Biochemist: The target is an EfeO-type cupredoxin-like domain-containing protein from Nitrospira.

Target sequence: MRFPAAHRAIRSAGLCIGAGLLAACAAVSPGTDSVPTHHIQIQNGVTPQRLDVHVGDEIRWHNLRSEPVKISLLSHLSGSGVSCQTGFSSFGSLDDTATIPPNGYVSLCFSQAGSIQYNVWLNLDDPLRSMTPTARIVVSTRPT

Starting nanobody, numbered sequentially: EVQLVESGGGLVQAGGSLRLSCVASGITISGRAMAWYRQPPGNERDWVATIGGDESRYADSVKGRFTVSRDNAKNTLYLQMNSLEPEDTATYYCWDFKLSIWGQGTLVTVSS

Structural biologist: All structures and binding effects here are computed, not measured.

Biochemist: If we swap in F97M, does the binder hold onto the target any differently?

Structural biologist: Yes, its predicted hold is far weaker. F97, in CDR3, packs against the target's K70, W121, L124 and P127, and its backbone hydrogen-bonds to K70. Methionine gives no reliable pose, probably because a flexible chain cannot replace that broad, flat ring. The starting design remains the parent sequence.

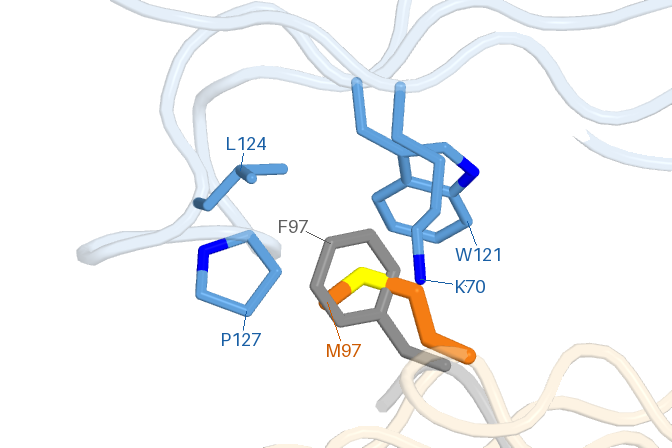
F97M near target K70, W121, L124 and P127, with the old side chain gray, the new one orange and target residues blue. In every panel, a dashed line is a polar contact in that particular model; the text follows the consensus of the predictions, so the two can differ.

Biochemist: Does W95L hurt binding?

Structural biologist: Yes, badly, by prediction. W95, also in CDR3, rests against the target's W121, and with leucine the complex cannot be placed confidently. The smaller side chain presumably cannot reproduce that aromatic contact, so W95 stays.

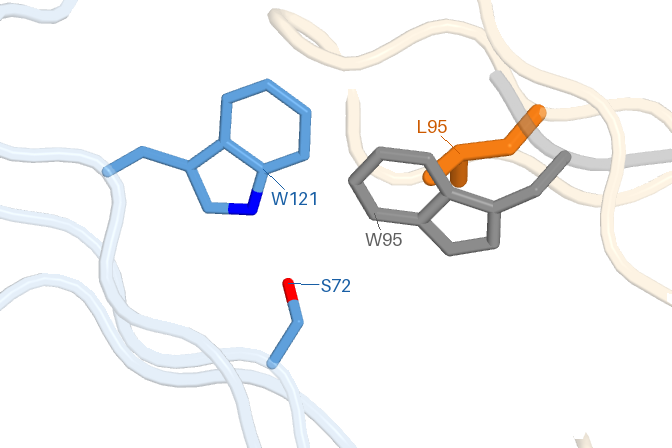
W95L beside target S72 and W121.

Biochemist: Is R57K+S100D an upgrade?

Structural biologist: No, a predicted downgrade. R57 in CDR2 packs on the target's L128, while S100 in CDR3 hydrogen-bonds to target K70 and touches T97. The variant has no dependable pose, so I cannot tell which change is responsible. Neither is kept.

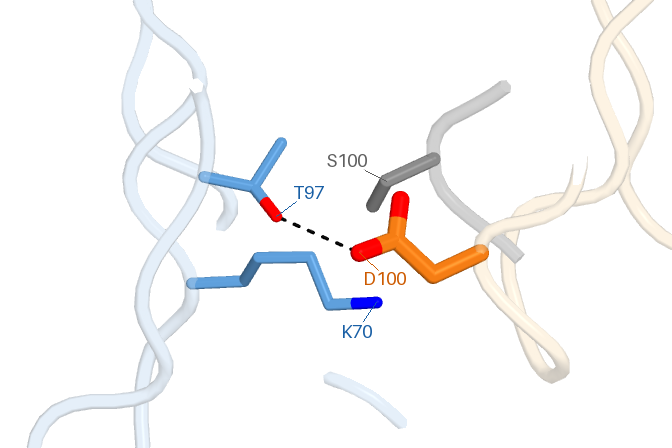
S100D with target K70 and T97.

Biochemist: True or false: E55V would cost the binder some binding.

Structural biologist: True, a large loss is predicted. E55 in CDR2 lies against the target's L128 and forms a salt bridge with R129. Valine cannot pair with that positive charge, which may be why no clear pose emerges. E55 stays.

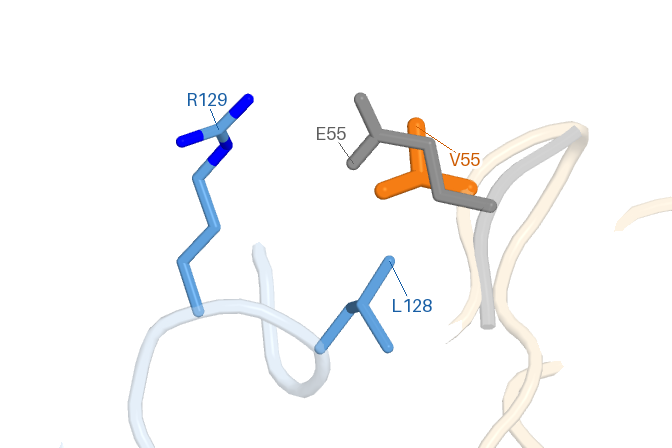
E55V near target L128 and R129.

Biochemist: What would you expect from D54S?

Structural biologist: Expect roughly unchanged binding. Neither aspartate nor serine at this CDR2 position makes a lasting target contact, so this charge seems dispensable, unlike its neighbor's. The parent sequence stands.

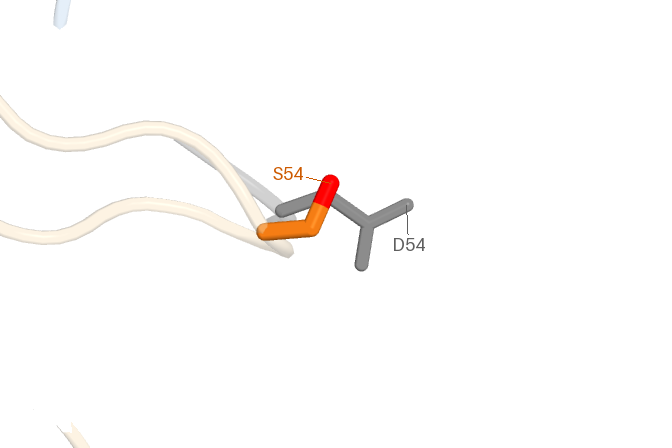
D54S, with no target residue close enough to draw.

Biochemist: Does S100N weaken or strengthen the association?

Structural biologist: Neither, in the predictions. Asparagine still touches target T97 but hydrogen-bonds to D96 instead of K70. Elsewhere, binder E44 loses its hydrogen bond to S75, and F97 its contact with L124. Either small polar residue seems acceptable here, and serine is retained.

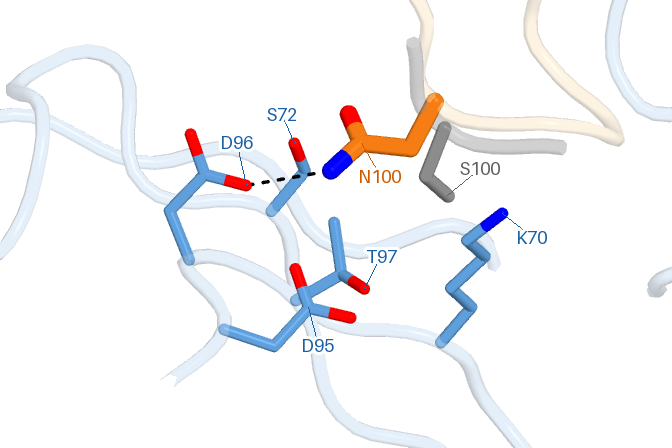
S100N among target K70, S72, D95, D96 and T97.

Biochemist: With T50Y swapped in, does the binder hold on any differently?

Structural biologist: Yes, the modelled hold is much poorer. T50 in CDR2 packs on L128, in a largely nonpolar patch of the target. Tyrosine yields no trustworthy pose, perhaps because its hydroxyl would reach into that patch without a partner. The change is dropped.

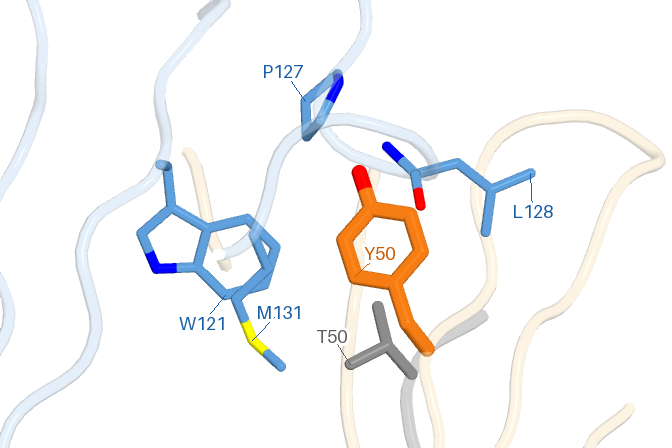
T50Y facing target W121, P127, L128 and M131.

Biochemist: Does R57G hurt binding?

Structural biologist: Yes, the predicted damage is severe. Glycine removes the side chain that lies against target L128 and may also loosen the binder's backbone. Without a convincing pose I cannot distinguish those explanations. R57 stays.

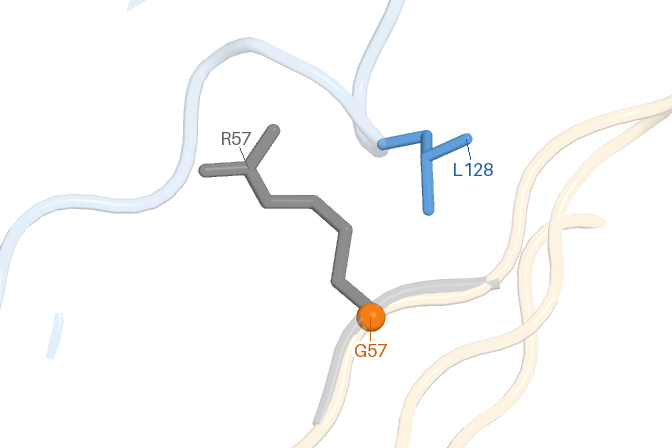
R57G laid onto the earlier design's pose, beside target L128.

Biochemist: Is S30G an upgrade?

Structural biologist: No, more of a predicted sidegrade. This CDR1 position has no steady target contact with either residue. The binder's framework residue E44 switches its hydrogen bond from target S75 to S115, to no apparent benefit. The parent sequence is unchanged.

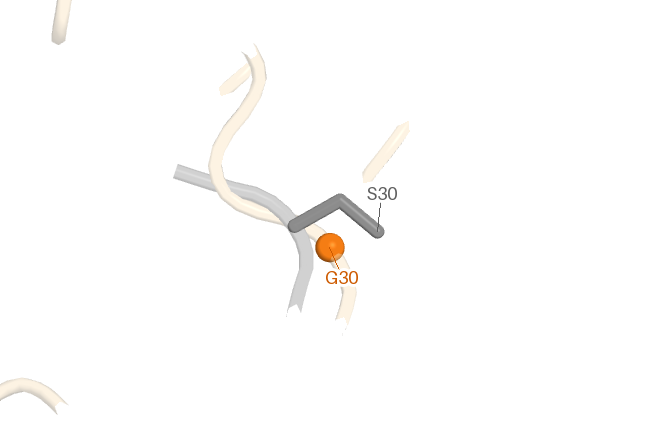
S30G, with no target residue near enough to show.

Biochemist: True or false: T50F would cost some binding.

Structural biologist: False; it gains predicted binding. Where threonine reaches only L128, phenylalanine packs against the target's W121, P127, L128 and M131. A nonpolar ring appears to fill this patch well, which points to the hydroxyl, rather than the ring, as tyrosine's problem. This design becomes the parent sequence.

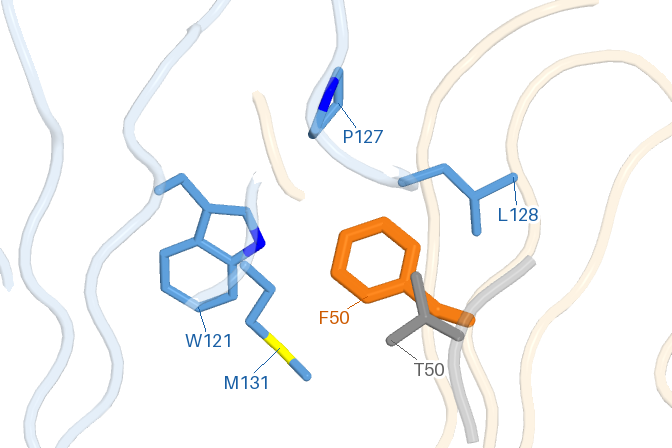
T50F with target W121, P127, L128 and M131.

Biochemist: What would you expect from F50T+K98L?

Structural biologist: Expect weaker binding. Position 50 shrinks back to touching only target L128. In CDR3, leucine keeps the backbone hydrogen bond that K98 makes to target K70, and binder E44 gains packing on Q117. Losing the ring is the likely cause, since that undoes the previous gain. Neither change is adopted.

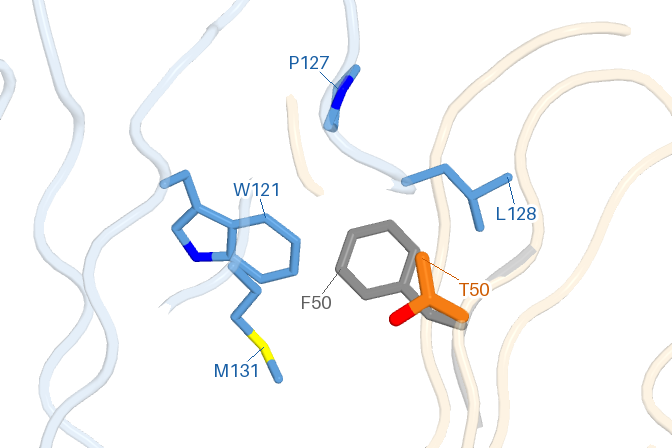
F50T opposite target W121, P127, L128 and M131.

Biochemist: Does A33V+S56G weaken or strengthen the association?

Structural biologist: Neither, as computed. In CDR1, valine touches target P127 just as alanine does, and in CDR2, glycine gives up only a glancing contact with L128. Binder F50 loses P127, while E44 picks up Q117. These small shifts may cancel, and the parent sequence stands.

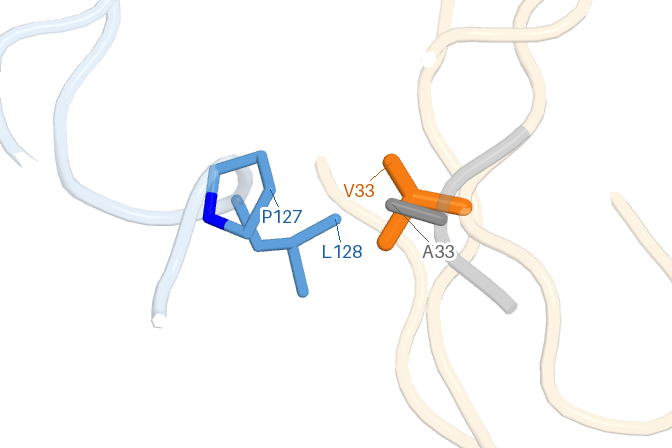
A33V next to target P127 and L128.

Biochemist: If we swap in A33I+F97Y, does the hold change?

Structural biologist: Yes, it is predicted to weaken. I33 still touches target P127, but binder F50 no longer does. Y97 keeps phenylalanine's contacts except for L124. Crowding by isoleucine or the added hydroxyl could be responsible, and both changes are set aside.

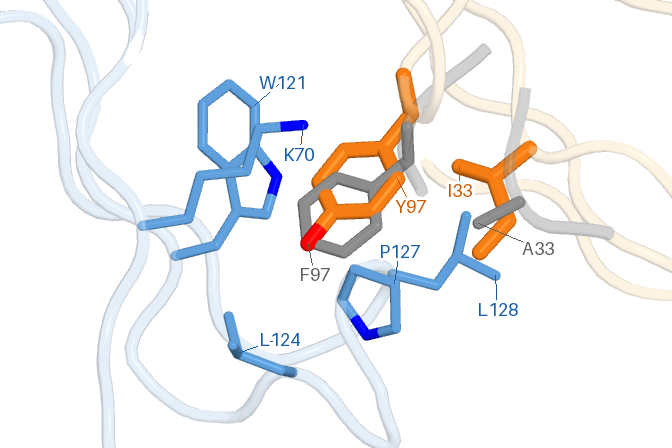
A33I+F97Y around target K70, W121, L124, P127 and L128.

Biochemist: Does F50Y+F97Y hurt binding?

Structural biologist: Yes, heavily, according to the predictions. Both phenylalanines pack on the target's W121 and P127, and with a hydroxyl on each, no credible pose remains. Y50 has already fared poorly alone, so it may be enough to explain this. Both phenylalanines stay.

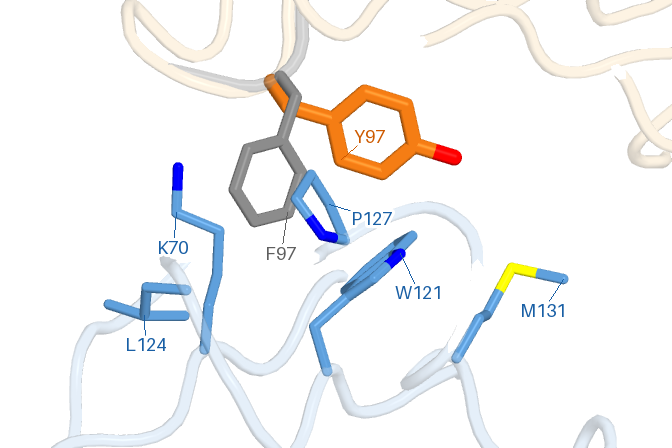
F97Y laid onto the earlier design's pose, near target K70, W121, L124, P127 and M131.

Biochemist: Is F97W an upgrade?

Structural biologist: Yes, a predicted upgrade. Tryptophan keeps the backbone hydrogen bond to target K70 and the packing on K70, W121, L124 and P127. The binder's Y37 gains a hydrogen bond to N119, while E44 loses one to S75. With the same partners at 97, I infer that the larger ring covers them more fully. This is the new parent sequence.

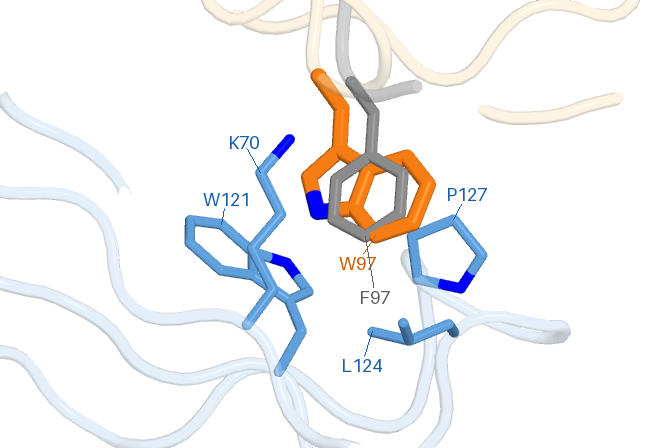
F97W amid target K70, W121, L124 and P127.

Biochemist: True or false: W97Y+K98V would cost some binding.

Structural biologist: True, predicted binding falls. Tyrosine trades packing on target L124 for a hydrogen bond to its backbone. V98 only grazes target K70, losing the backbone hydrogen bond that lysine makes. Either loss could matter, and the new bond evidently does not compensate. Neither change is kept.

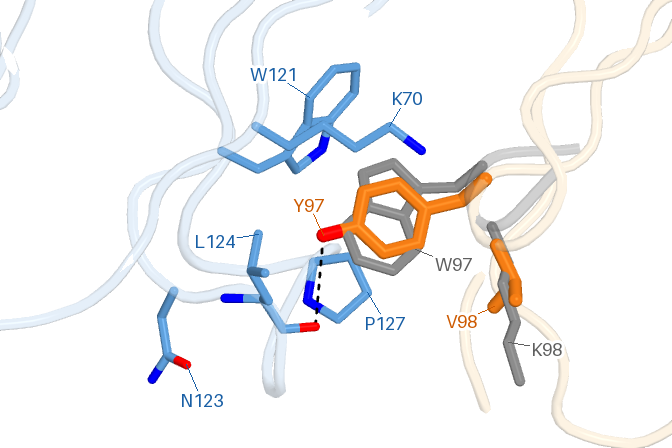
W97Y+K98V near target K70, W121, N123, L124 and P127.

Biochemist: What would you expect from G52V+K98L?

Structural biologist: Expect stronger binding. In CDR2, G52 hardly reaches target L128, whereas valine packs against it. L98 preserves the backbone hydrogen bond to K70. Binder W95 gains contact with S72, and S100 switches its hydrogen bond from K70 to D96, though A33 loses P127 and F50 loses M131. Extra nonpolar cover on L128 is a plausible reason, but this design cannot separate the two changes. Both enter the parent sequence.

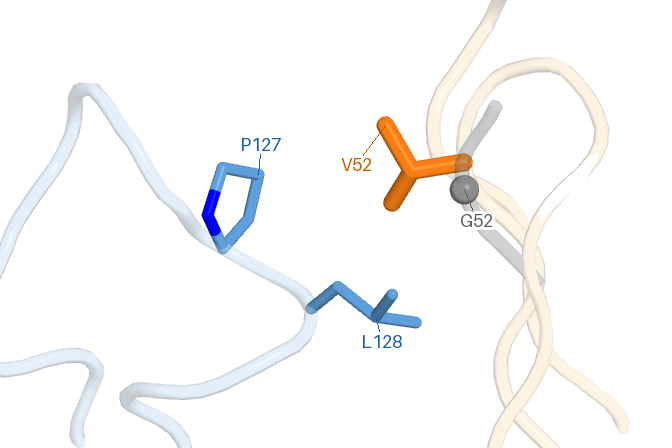
G52V beside target P127 and L128.

Biochemist: Does W97I weaken or strengthen the association?

Structural biologist: It weakens it greatly in the predictions. Tryptophan spans the target's K70, W121, L124 and P127, and isoleucine leaves no well-defined pose. As with methionine, being hydrophobic seems insufficient without an aromatic face. W97 stays.

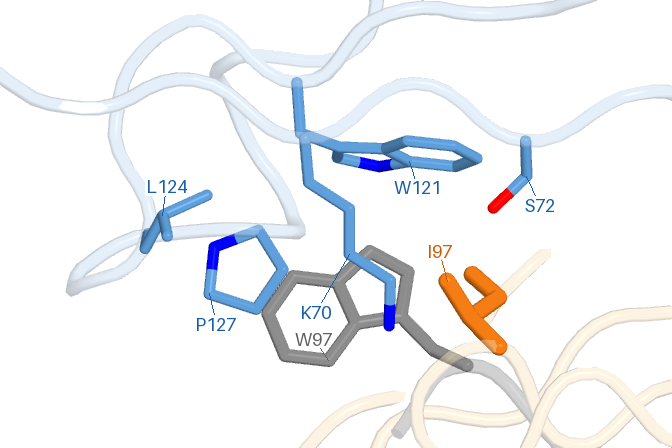
W97I laid onto the earlier design's pose, with target K70, S72, W121, L124 and P127.

Biochemist: Which design is best overall?

Structural biologist: The one carrying T50F+G52V+F97W+K98L. It is predicted to bind far better than the start, with a confidently modelled interface.

Final sequence: EVQLVESGGGLVQAGGSLRLSCVASGITISGRAMAWYRQPPGNERDWVAFIVGDESRYADSVKGRFTVSRDNAKNTLYLQMNSLEPEDTATYYCWDWLLSIWGQGTLVTVSS

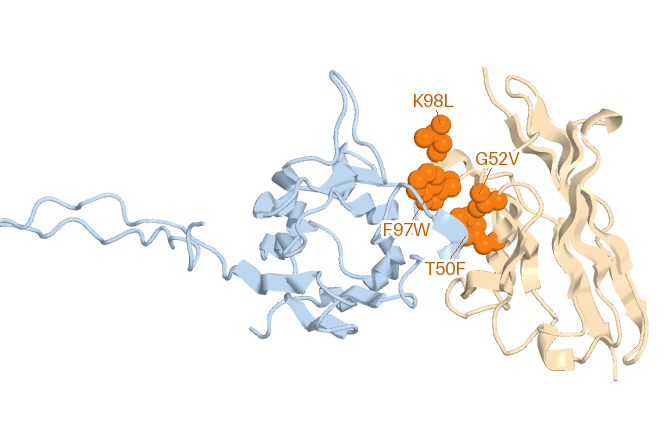
The whole final complex, with the target pale blue, the binder pale orange and side chains that differ from the start as orange spheres.

Biochemist: So what does this target want from a binder?

Structural biologist: The predictions favor broad aromatic packing around the target's strand residue W121 and the nearby helix residues P127 and L128. That means tryptophan at binder positions 95 and 97 and phenylalanine at 50. Target L128 is further covered by V52, E55 and R57, with E55 supplying a negative charge for R129. At 98, lysine and leucine both preserve the backbone hydrogen bond to K70, and 100 accepts serine or asparagine.

The binder's framework contributes too: Y37, R45 and W102 pack on target L74, W47 meets M131, and E44 forms a salt bridge with R136, although none of these positions is varied here.

The predictions argue against replacing the rings at 95 or 97 with nonaromatic side chains, putting tyrosine at 50, or stripping away E55 or R57. Tyrosine at 97 is also suspect, though it appears only alongside other changes. The changes at 30 and 54, which make no steady target contact, offer no predicted gain.